# Substitutions in a nanobody designed against a bacterial HPr protein

The target was a bacterial phosphocarrier protein of the HPr family.

Target sequence: MQTITYKITDPRGIHARPAGQLVKLISGYKSSCKMGKADQLIDGKRLLLVMKLAIQQGEEMVLQFDGPDEVEAAEAAKQFLQANL

Starting nanobody, numbered sequentially rather than by an antibody scheme: EVQLVESGGGLVEAGGSLRLSCVASGLLLEFVDVAWFRQVPGQEREFVSHIRQRDGTTYYADSVKGRFTISRDNAKNAMYLQMNELKPDDTAVYYCAAIEVGAPNPEVPSDDNFWGQGTQVTVSS

Here is the predicted structure of the unmutated complex.
Amino acid sequence: MQTITYKITDPRGIHARPAGQLVKLISGYKSSCKMGKADQLIDGKRLLLVMKLAIQQGEEMVLQFDGPDEVEAAEAAKQFLQANL
Amino acid sequence: EVQLVESGGGLVEAGGSLRLSCVASGLLLEFVDVAWFRQVPGQEREFVSHIRQRDGTTYYADSVKGRFTISRDNAKNAMYLQMNELKPDDTAVYYCAAIEVGAPNPEVPSDDNFWGQGTQVTVSS
Repeated sequence: MQTITYKITDPRGIHARPAGQLVKLISGYKSSCKMGKADQLIDGKRLLLVMKLAIQQGEEMVLQFDGPDEVEAAEAAKQFLQANL
Repeated sequence: EVQLVESGGGLVEAGGSLRLSCVASGLLLEFVDVAWFRQVPGQEREFVSHIRQRDGTTYYADSVKGRFTISRDNAKNAMYLQMNELKPDDTAVYYCAAIEVGAPNPEVPSDDNFWGQGTQVTVSS
């Protein structure tokens, strides 16, 4: 299991285009993904659930990857978050 | 906030045509499956048509095949339903829906979907 904690820097928080792009990226990996706030994680391959999280600027998001490509998936997600959110 | 807003409903004589539109905000339709459902009062929502996000494949309920065409325009963040050869049995409230990619039963109404408010279509004989 690989765990990432990332603080959102974009003023709009998690919003439509980067959310769709993030979920599409994650969905390309075999590993499962859970994401959200530390006390409420949802399936990170489900865009509609991700949109309902409403994570704002300055809030920390947790991502957990578990599976055969978990290391690659976690690194890709971290780089995407750093570049886009 | 995610919103889906239908328009284009109305009263039409049997054999006529209508074009329904659904515009989304807060969510890009290019990242989801899109669908139309319809509902007659006292009945559950009925599947009408669906576009699979991955490859754009279209699906239709048997009752509307050959008469209805679903489409979308990602630049306008909109989906459409062209309804031709309308019958009185097509009278219903029509709802657009955004459906999770890979949902196991996209033809079954789900609270997990985002739904529009509905637009009334009435076909007179």

No experiment stands behind these structures or binding outcomes; all are predictions.

(1) The first variant had serine in place of Ala98, at the base of CDR3, and scored level with the starting design. Alanine had only grazed the target's Leu48, and serine did the same, so the added hydroxyl apparently made little difference. A backbone hydrogen bond appeared between the binder's Asp111 and the target's Lys52 without improving the prediction. The starting design remained the template for further substitutions.

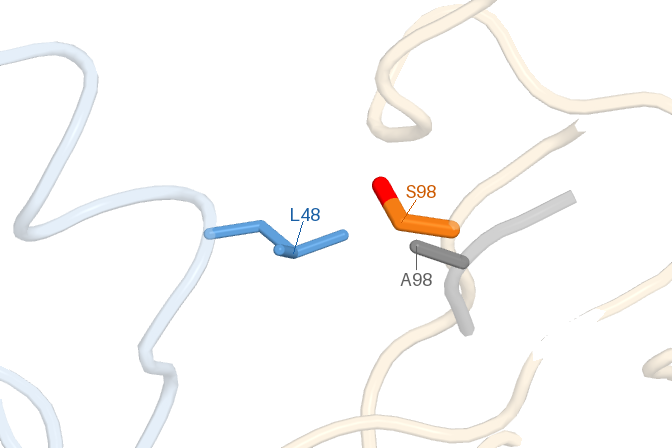
Serine in place of Ala98 beside the target's Leu48, with the old side chain in gray, the new one in orange and the target in blue. Each close-up shows one of several predicted models, with close polar atoms joined by dashes; some don't hold up in repeat predictions, and the text doesn't count them.

(2) Tyrosine in place of Leu28, phenylalanine in place of Glu30 and lysine in place of Phe31, all in CDR1, together with methionine in place of Glu100 in CDR3, were predicted to be severely damaging. No reliable complex emerged. In the template, Leu28 lay against the target's Arg17, Glu30 formed a salt bridge with that arginine, and Phe31 covered the target's Gly20, Gln21 and Leu47. The binder's Glu100 paired with the target's Arg46 and hydrogen-bonded to the backbone of Leu47 and Leu48. With so much disturbed at once, no single substitution could be blamed.

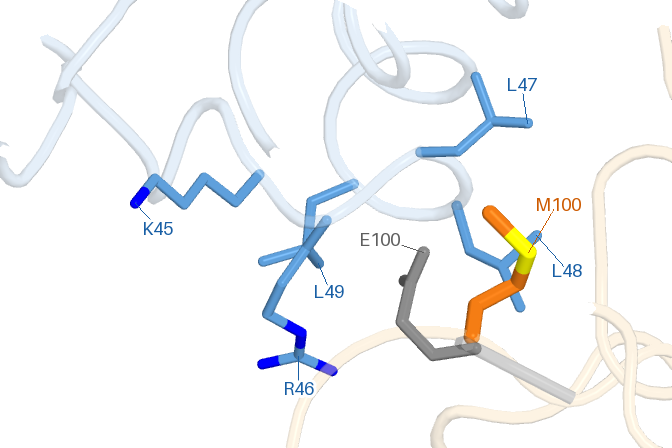
Methionine in place of Glu100 near target residues Lys45 to Leu49, with the variant superposed on the template's pose.

(3) With only tyrosine in place of Leu28, predicted affinity again fell sharply. Leucine had rested against the target's Arg17, whereas the tyrosine variant could not be placed with confidence. A long, rigid phenol may simply not fit where the branched aliphatic side chain did. This substitution was enough to account for the previous result, although its companions there were not thereby shown to be harmless.

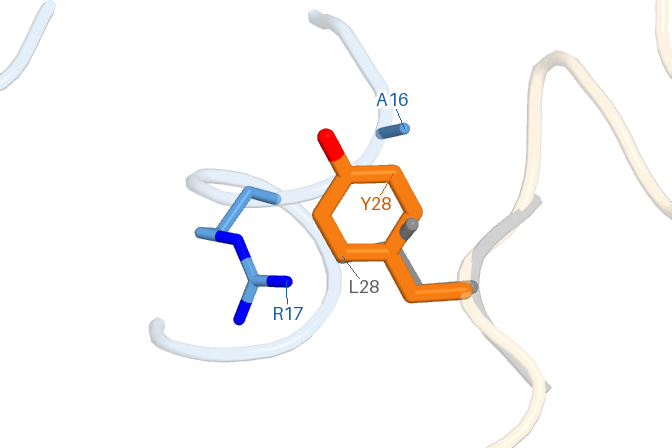
Tyrosine in place of Leu28, shown with the target's Ala16 and Arg17.

(4) Aspartate in place of Glu100 was predicted to be advantageous. The shorter side chain gave up some contact with the target's Leu47 but stayed against Arg46 and Leu48, keeping the salt bridge to Arg46 and the hydrogen bonds to the Leu47 and Leu48 backbone. The bond between the binder's Asp111 and the target's Lys52 also reappeared. The two target leucines lie at the start of a helix, where free backbone amides welcome a carboxylate, and aspartate probably supplied one with less flexibility to lose. This variant became the template.

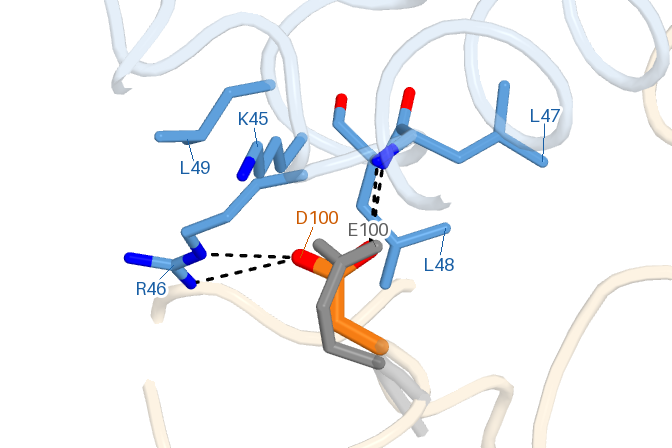
Aspartate in place of Glu100, shown with target residues Lys45 to Leu49.

(5) The variant with histidine in place of Phe31 was expected to be a weaker binder. In the new template, phenylalanine lay over the target's Gly20, where the lack of a side chain leaves a flat spot on the helix. Histidine reached Arg17 and Leu47 as well as Gly20, but the binder's Leu28 lost contact with the target's Ala16. Touching more residues did not help, perhaps because the smaller, more polar imidazole covered this surface less well. Phenylalanine was kept.

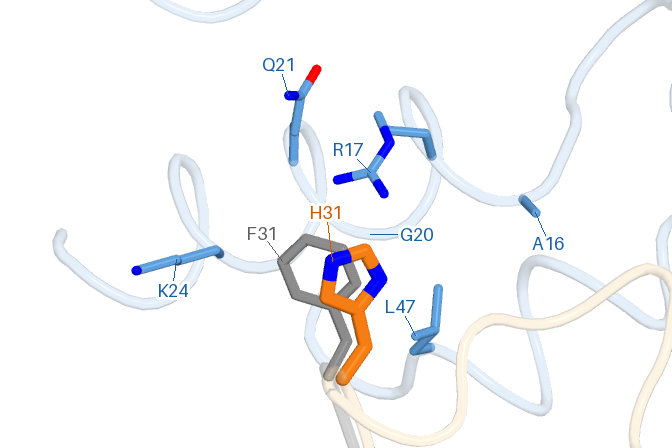
Histidine in place of Phe31 among the target's Ala16, Arg17, Gly20, Gln21, Lys24 and Leu47.

(6) A variant combining isoleucine in place of Leu27 in CDR1 with proline in place of Asp100 scored far below the template. Its binding mode was left unresolved. Leu27 had made hydrophobic contact with the target's Leu47 and Leu48, which isoleucine might plausibly preserve. Proline, however, removed the carboxylate and constrained the CDR3 backbone, making it the likelier cause, though the pair was not separated.

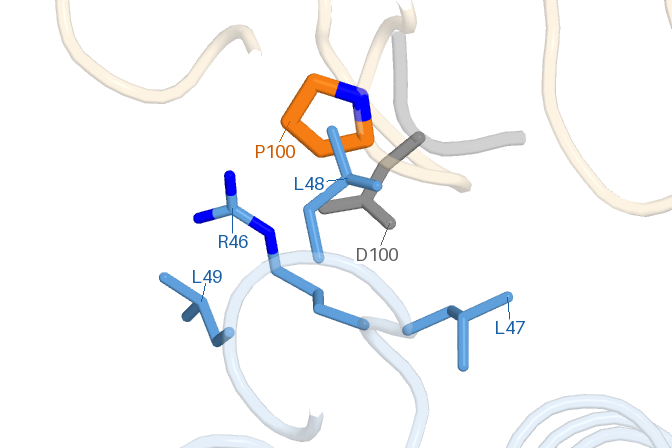
Proline in place of Asp100 near target residues Arg46 to Leu49, with the variant superposed on the template's pose.

(7) Alanine in place of Asp100, on its own, was predicted to be very damaging. The model no longer settled on a bound arrangement. A methyl group can neither pair with the target's Arg46 nor accept hydrogen bonds from the Leu47 and Leu48 backbone. Since alanine adds no bulk and little strain, the result pointed to the acid itself as an anchor of the interface.

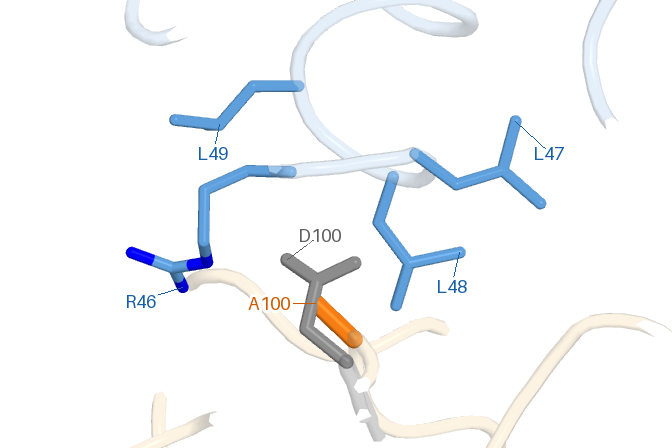
Alanine in place of Asp100, shown with the target's Arg46, Leu47, Leu48 and Leu49.

(8) With threonine in place of Gly26 in CDR1 and serine in place of Asp100, predicted affinity dropped steeply. No trustworthy complex was obtained. Gly26 had only skimmed the target's Ala16 and Met51, whereas Asp100 was central. Serine can cap a helix, but it has a shorter reach and no charge to offer the target's Arg46. That was the probable explanation, although threonine may have contributed.

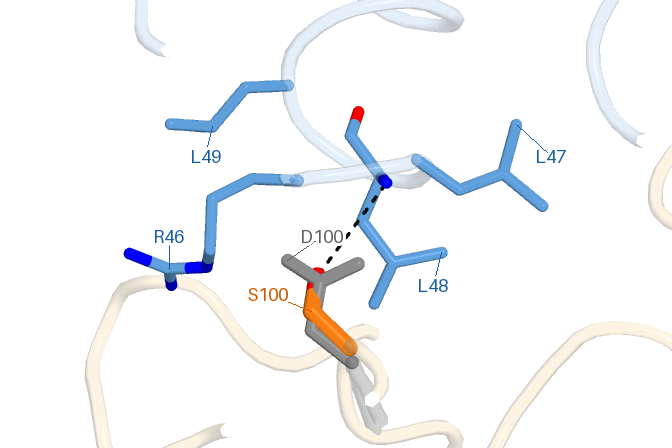
Serine in place of Asp100, shown with target residues Arg46 to Leu49.

(9) Proline in place of Gly26, tyrosine in place of Phe31, tyrosine in place of Asp100 and glutamate in place of Asp112 in CDR3 gave a variant expected to be a much weaker binder. It had no dependable position on the target. The template's Asp112 had formed another salt bridge to the target's Arg46 and a backbone hydrogen bond to Lys52. Glutamate retained that charge, but tyrosine at 100 exchanged the anchoring acid for a bulky ring. Losing that acid could alone explain the result, so little was learned about the other substitutions.

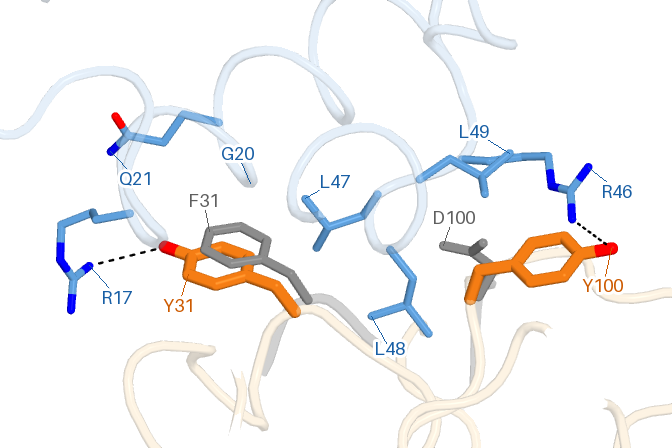
Tyrosines in place of Asp100 and Phe31, shown with the target's Arg17, Gly20, Gln21 and Arg46 to Leu49.

(10) The variant with aspartate in place of Ala103 and lysine in place of Phe114, both in CDR3, scored above the template. Neither residue at 103 made persistent contact with the target. Phe114 had lain against the target's Leu48, Met51 and Lys52, while lysine kept only Leu48, presumably through its aliphatic stem. The binder's Phe31 gained contact with the target's Gln21, and Asp111 and Asp112 lost their backbone hydrogen bonds to the target's Lys52. These contacts did not readily explain the gain, and neither substitution could be credited alone. Both were carried into the new template.

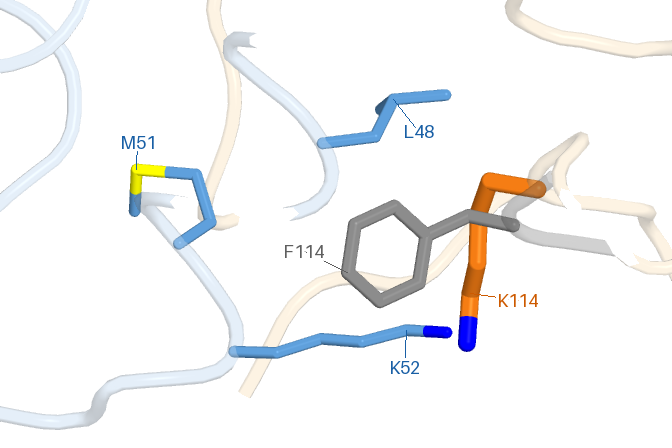
Lysine in place of Phe114, shown with the target's Leu48, Met51 and Lys52.

(11) Phenylalanine in place of Glu30, histidine in place of Phe31, tyrosine in place of Asp112 and leucine in place of Asn113 were together predicted to be highly damaging. The complex became uncertain even though Asp100 was intact. The variant removed the acids that paired with the target's Arg17 (Glu30) and Arg46 (Asp112), and replaced a ring that by now spanned the target's Gly20, Gln21 and Lys24. Asn113, in CDR3, had only brushed the target's Leu48. Lost charge pairing probably compounded the cost already seen for histidine.

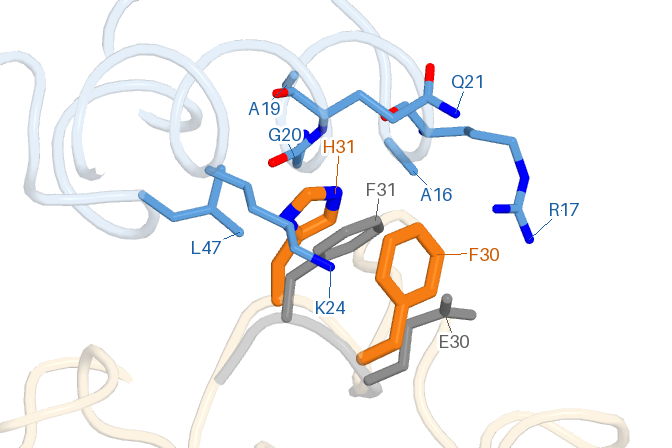
Histidine in place of Phe31 and phenylalanine in place of Glu30 near the target's Ala16, Arg17, Gly20, Gln21 and Lys24, with the variant superposed on the template's pose.

(12) Predicted affinity fell a long way with isoleucine in place of Gly26 and tryptophan in place of Phe31. The variant could not be docked convincingly. The indole may have been too large for the patch around the target's Gly20, Gln21 and Lys24. Alternatively, a beta-branched residue at 26, on the fringe near the target's Ala16 and Met51, may have distorted CDR1. The two possibilities could not be distinguished.

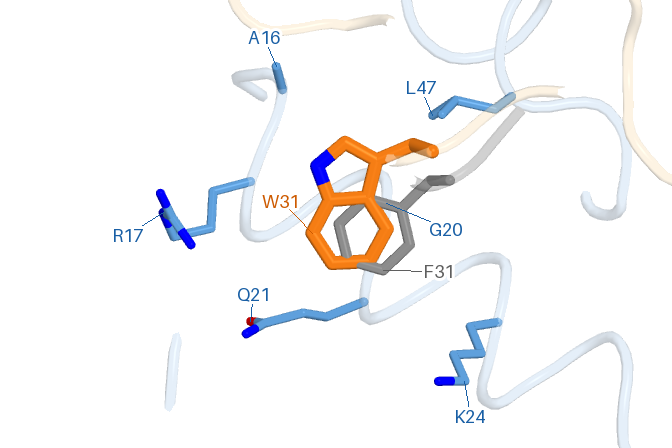
Tryptophan in place of Phe31, shown with the target's Ala16, Arg17, Gly20, Gln21, Lys24 and Leu47.

(13) Glycine in place of Leu27 was expected to make a weaker binder. Leucine had covered the target's Leu47 and Leu48, whereas glycine only just reached Arg17. The binder's Leu28 left the target's Ala16 and Arg17 for the uncovered leucines, Ala98 closed on the target's Leu48, and Phe31 lost the target's Lys24. CDR1 appeared to fill the hydrophobic vacancy at the expense of its hold on the other helix. Leucine stayed in the template.

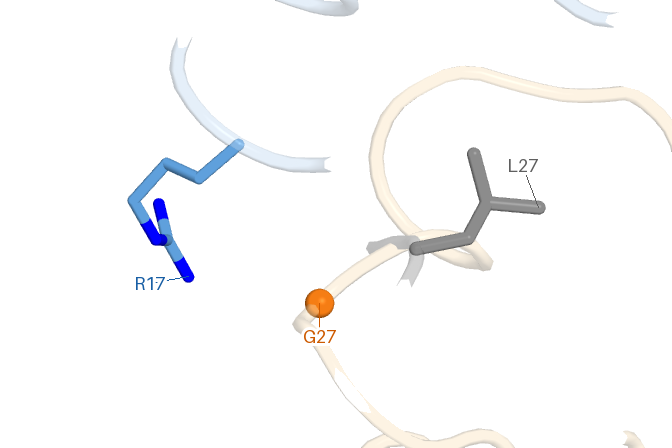
Glycine in place of Leu27 near the target's Arg17, with the template superposed on the variant's pose.

(14) Glutamine in place of Gly26, isoleucine in place of Leu27, valine in place of Asp103 and tryptophan in place of Glu107 were jointly predicted to be advantageous. Glutamine remained marginal to the target's Ala16 and Met51, and isoleucine held the target's Leu47 but not Leu48. Positions 103 and 107, in CDR3, had no lasting target contact before or after, and the binder's Asp112 lost its packing against the target's Arg46. The contacts did not account for the improvement, but glycine was evidently dispensable at 26, and isoleucine at 27 was unlikely to have caused the loss in variant 6. All four substitutions entered the template.

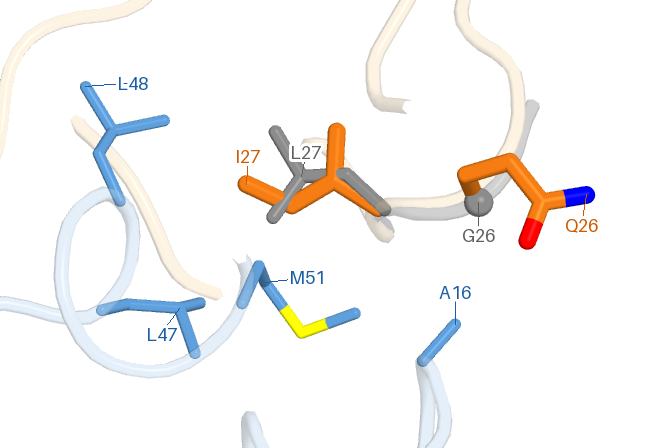
Isoleucine in place of Leu27 and glutamine in place of Gly26, shown with the target's Ala16, Leu47, Leu48 and Met51.

(15) Tyrosine in place of Phe31 was predicted to be tolerated, scoring about even with the template. Its ring met the same target residues, Gly20, Gln21 and Lys24, while the binder's Ile27 picked up the target's Leu48 and Asp100 picked up Leu47. Unlike histidine, tyrosine keeps the benzene ring, which seemed to be what this surface preferred. The hydroxyl brought no clear benefit, and the template was unchanged.

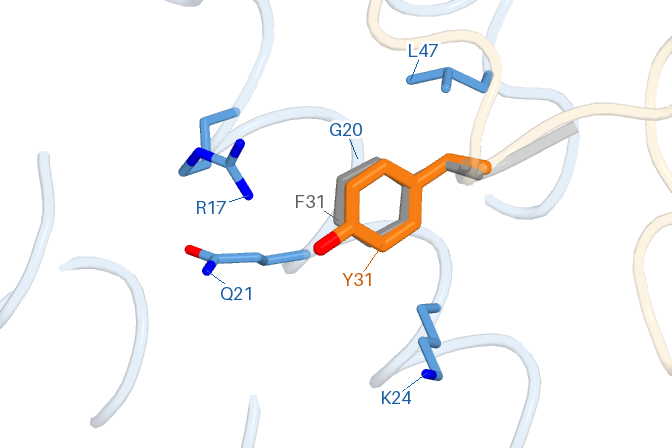
Tyrosine in place of Phe31, shown with the target's Arg17, Gly20, Gln21, Lys24 and Leu47.

(16) A variant with glutamine in place of Phe31 and valine in place of Asp100 scored far below the template. No credible binding geometry was found. It lacked both the ring over the target's Gly20, Gln21 and Lys24 and the carboxylate serving Arg46 and the neighboring backbone. Glutamine's share was unknown, but the result matched that of every other variant without an acid at 100.

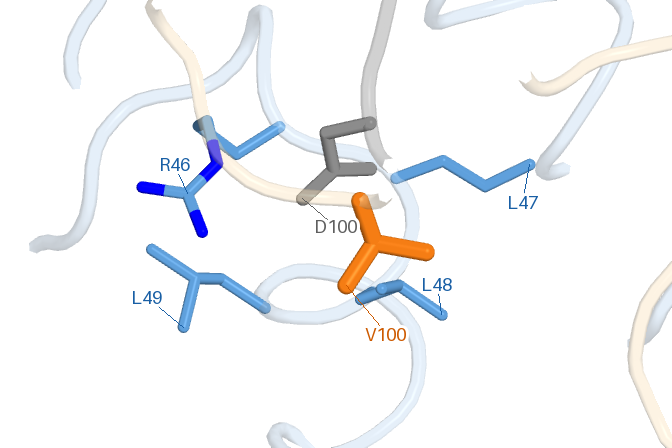
Valine in place of Asp100 near target residues Arg46 to Leu49, with the variant superposed on the template's pose.

The best design overall was variant 14, which was predicted to bind far better than the starting nanobody and had a confidently modeled interface. It differed from the start in having Gln26, Ile27, Asp100, Val103, Trp107 and Lys114.

Final sequence: EVQLVESGGGLVEAGGSLRLSCVASQILLEFVDVAWFRQVPGQEREFVSHIRQRDGTTYYADSVKGRFTISRDNAKNAMYLQMNELKPDDTAVYYCAAIDVGVPNPWVPSDDNKWGQGTQVTVSS

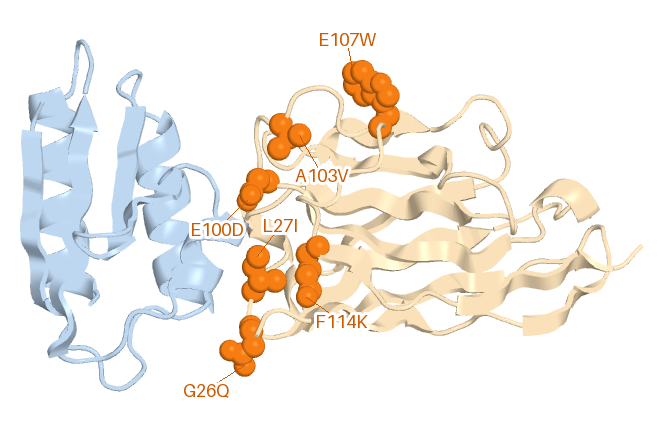
The whole final complex, with the target in pale blue, the binder in pale orange and the side chains that differ from the start as orange spheres.

For this target, the predictions favor above all an acid at binder position 100, preferably aspartate, to pair with the target's Arg46 and accept hydrogen bonds from the Leu47 and Leu48 backbone. In CDR1 they favor leucine or isoleucine at 27 against the target's Leu47, leucine at 28 against Ala16 and Arg17, and phenylalanine or tyrosine at 31 over Gly20, Gln21 and Lys24. The binder's Glu30 kept its salt bridge to the target's Arg17 and seems worth retaining, though it was never changed alone. At the edge, the binder's framework Val2 met the target's Met51, and Lys114 met Leu48 without needing a ring. The predictions argue against a neutral residue at 100, glycine at 27, tyrosine at 28 and histidine at 31, and more tentatively against tryptophan at 31 or removing the acids at 30 and 112.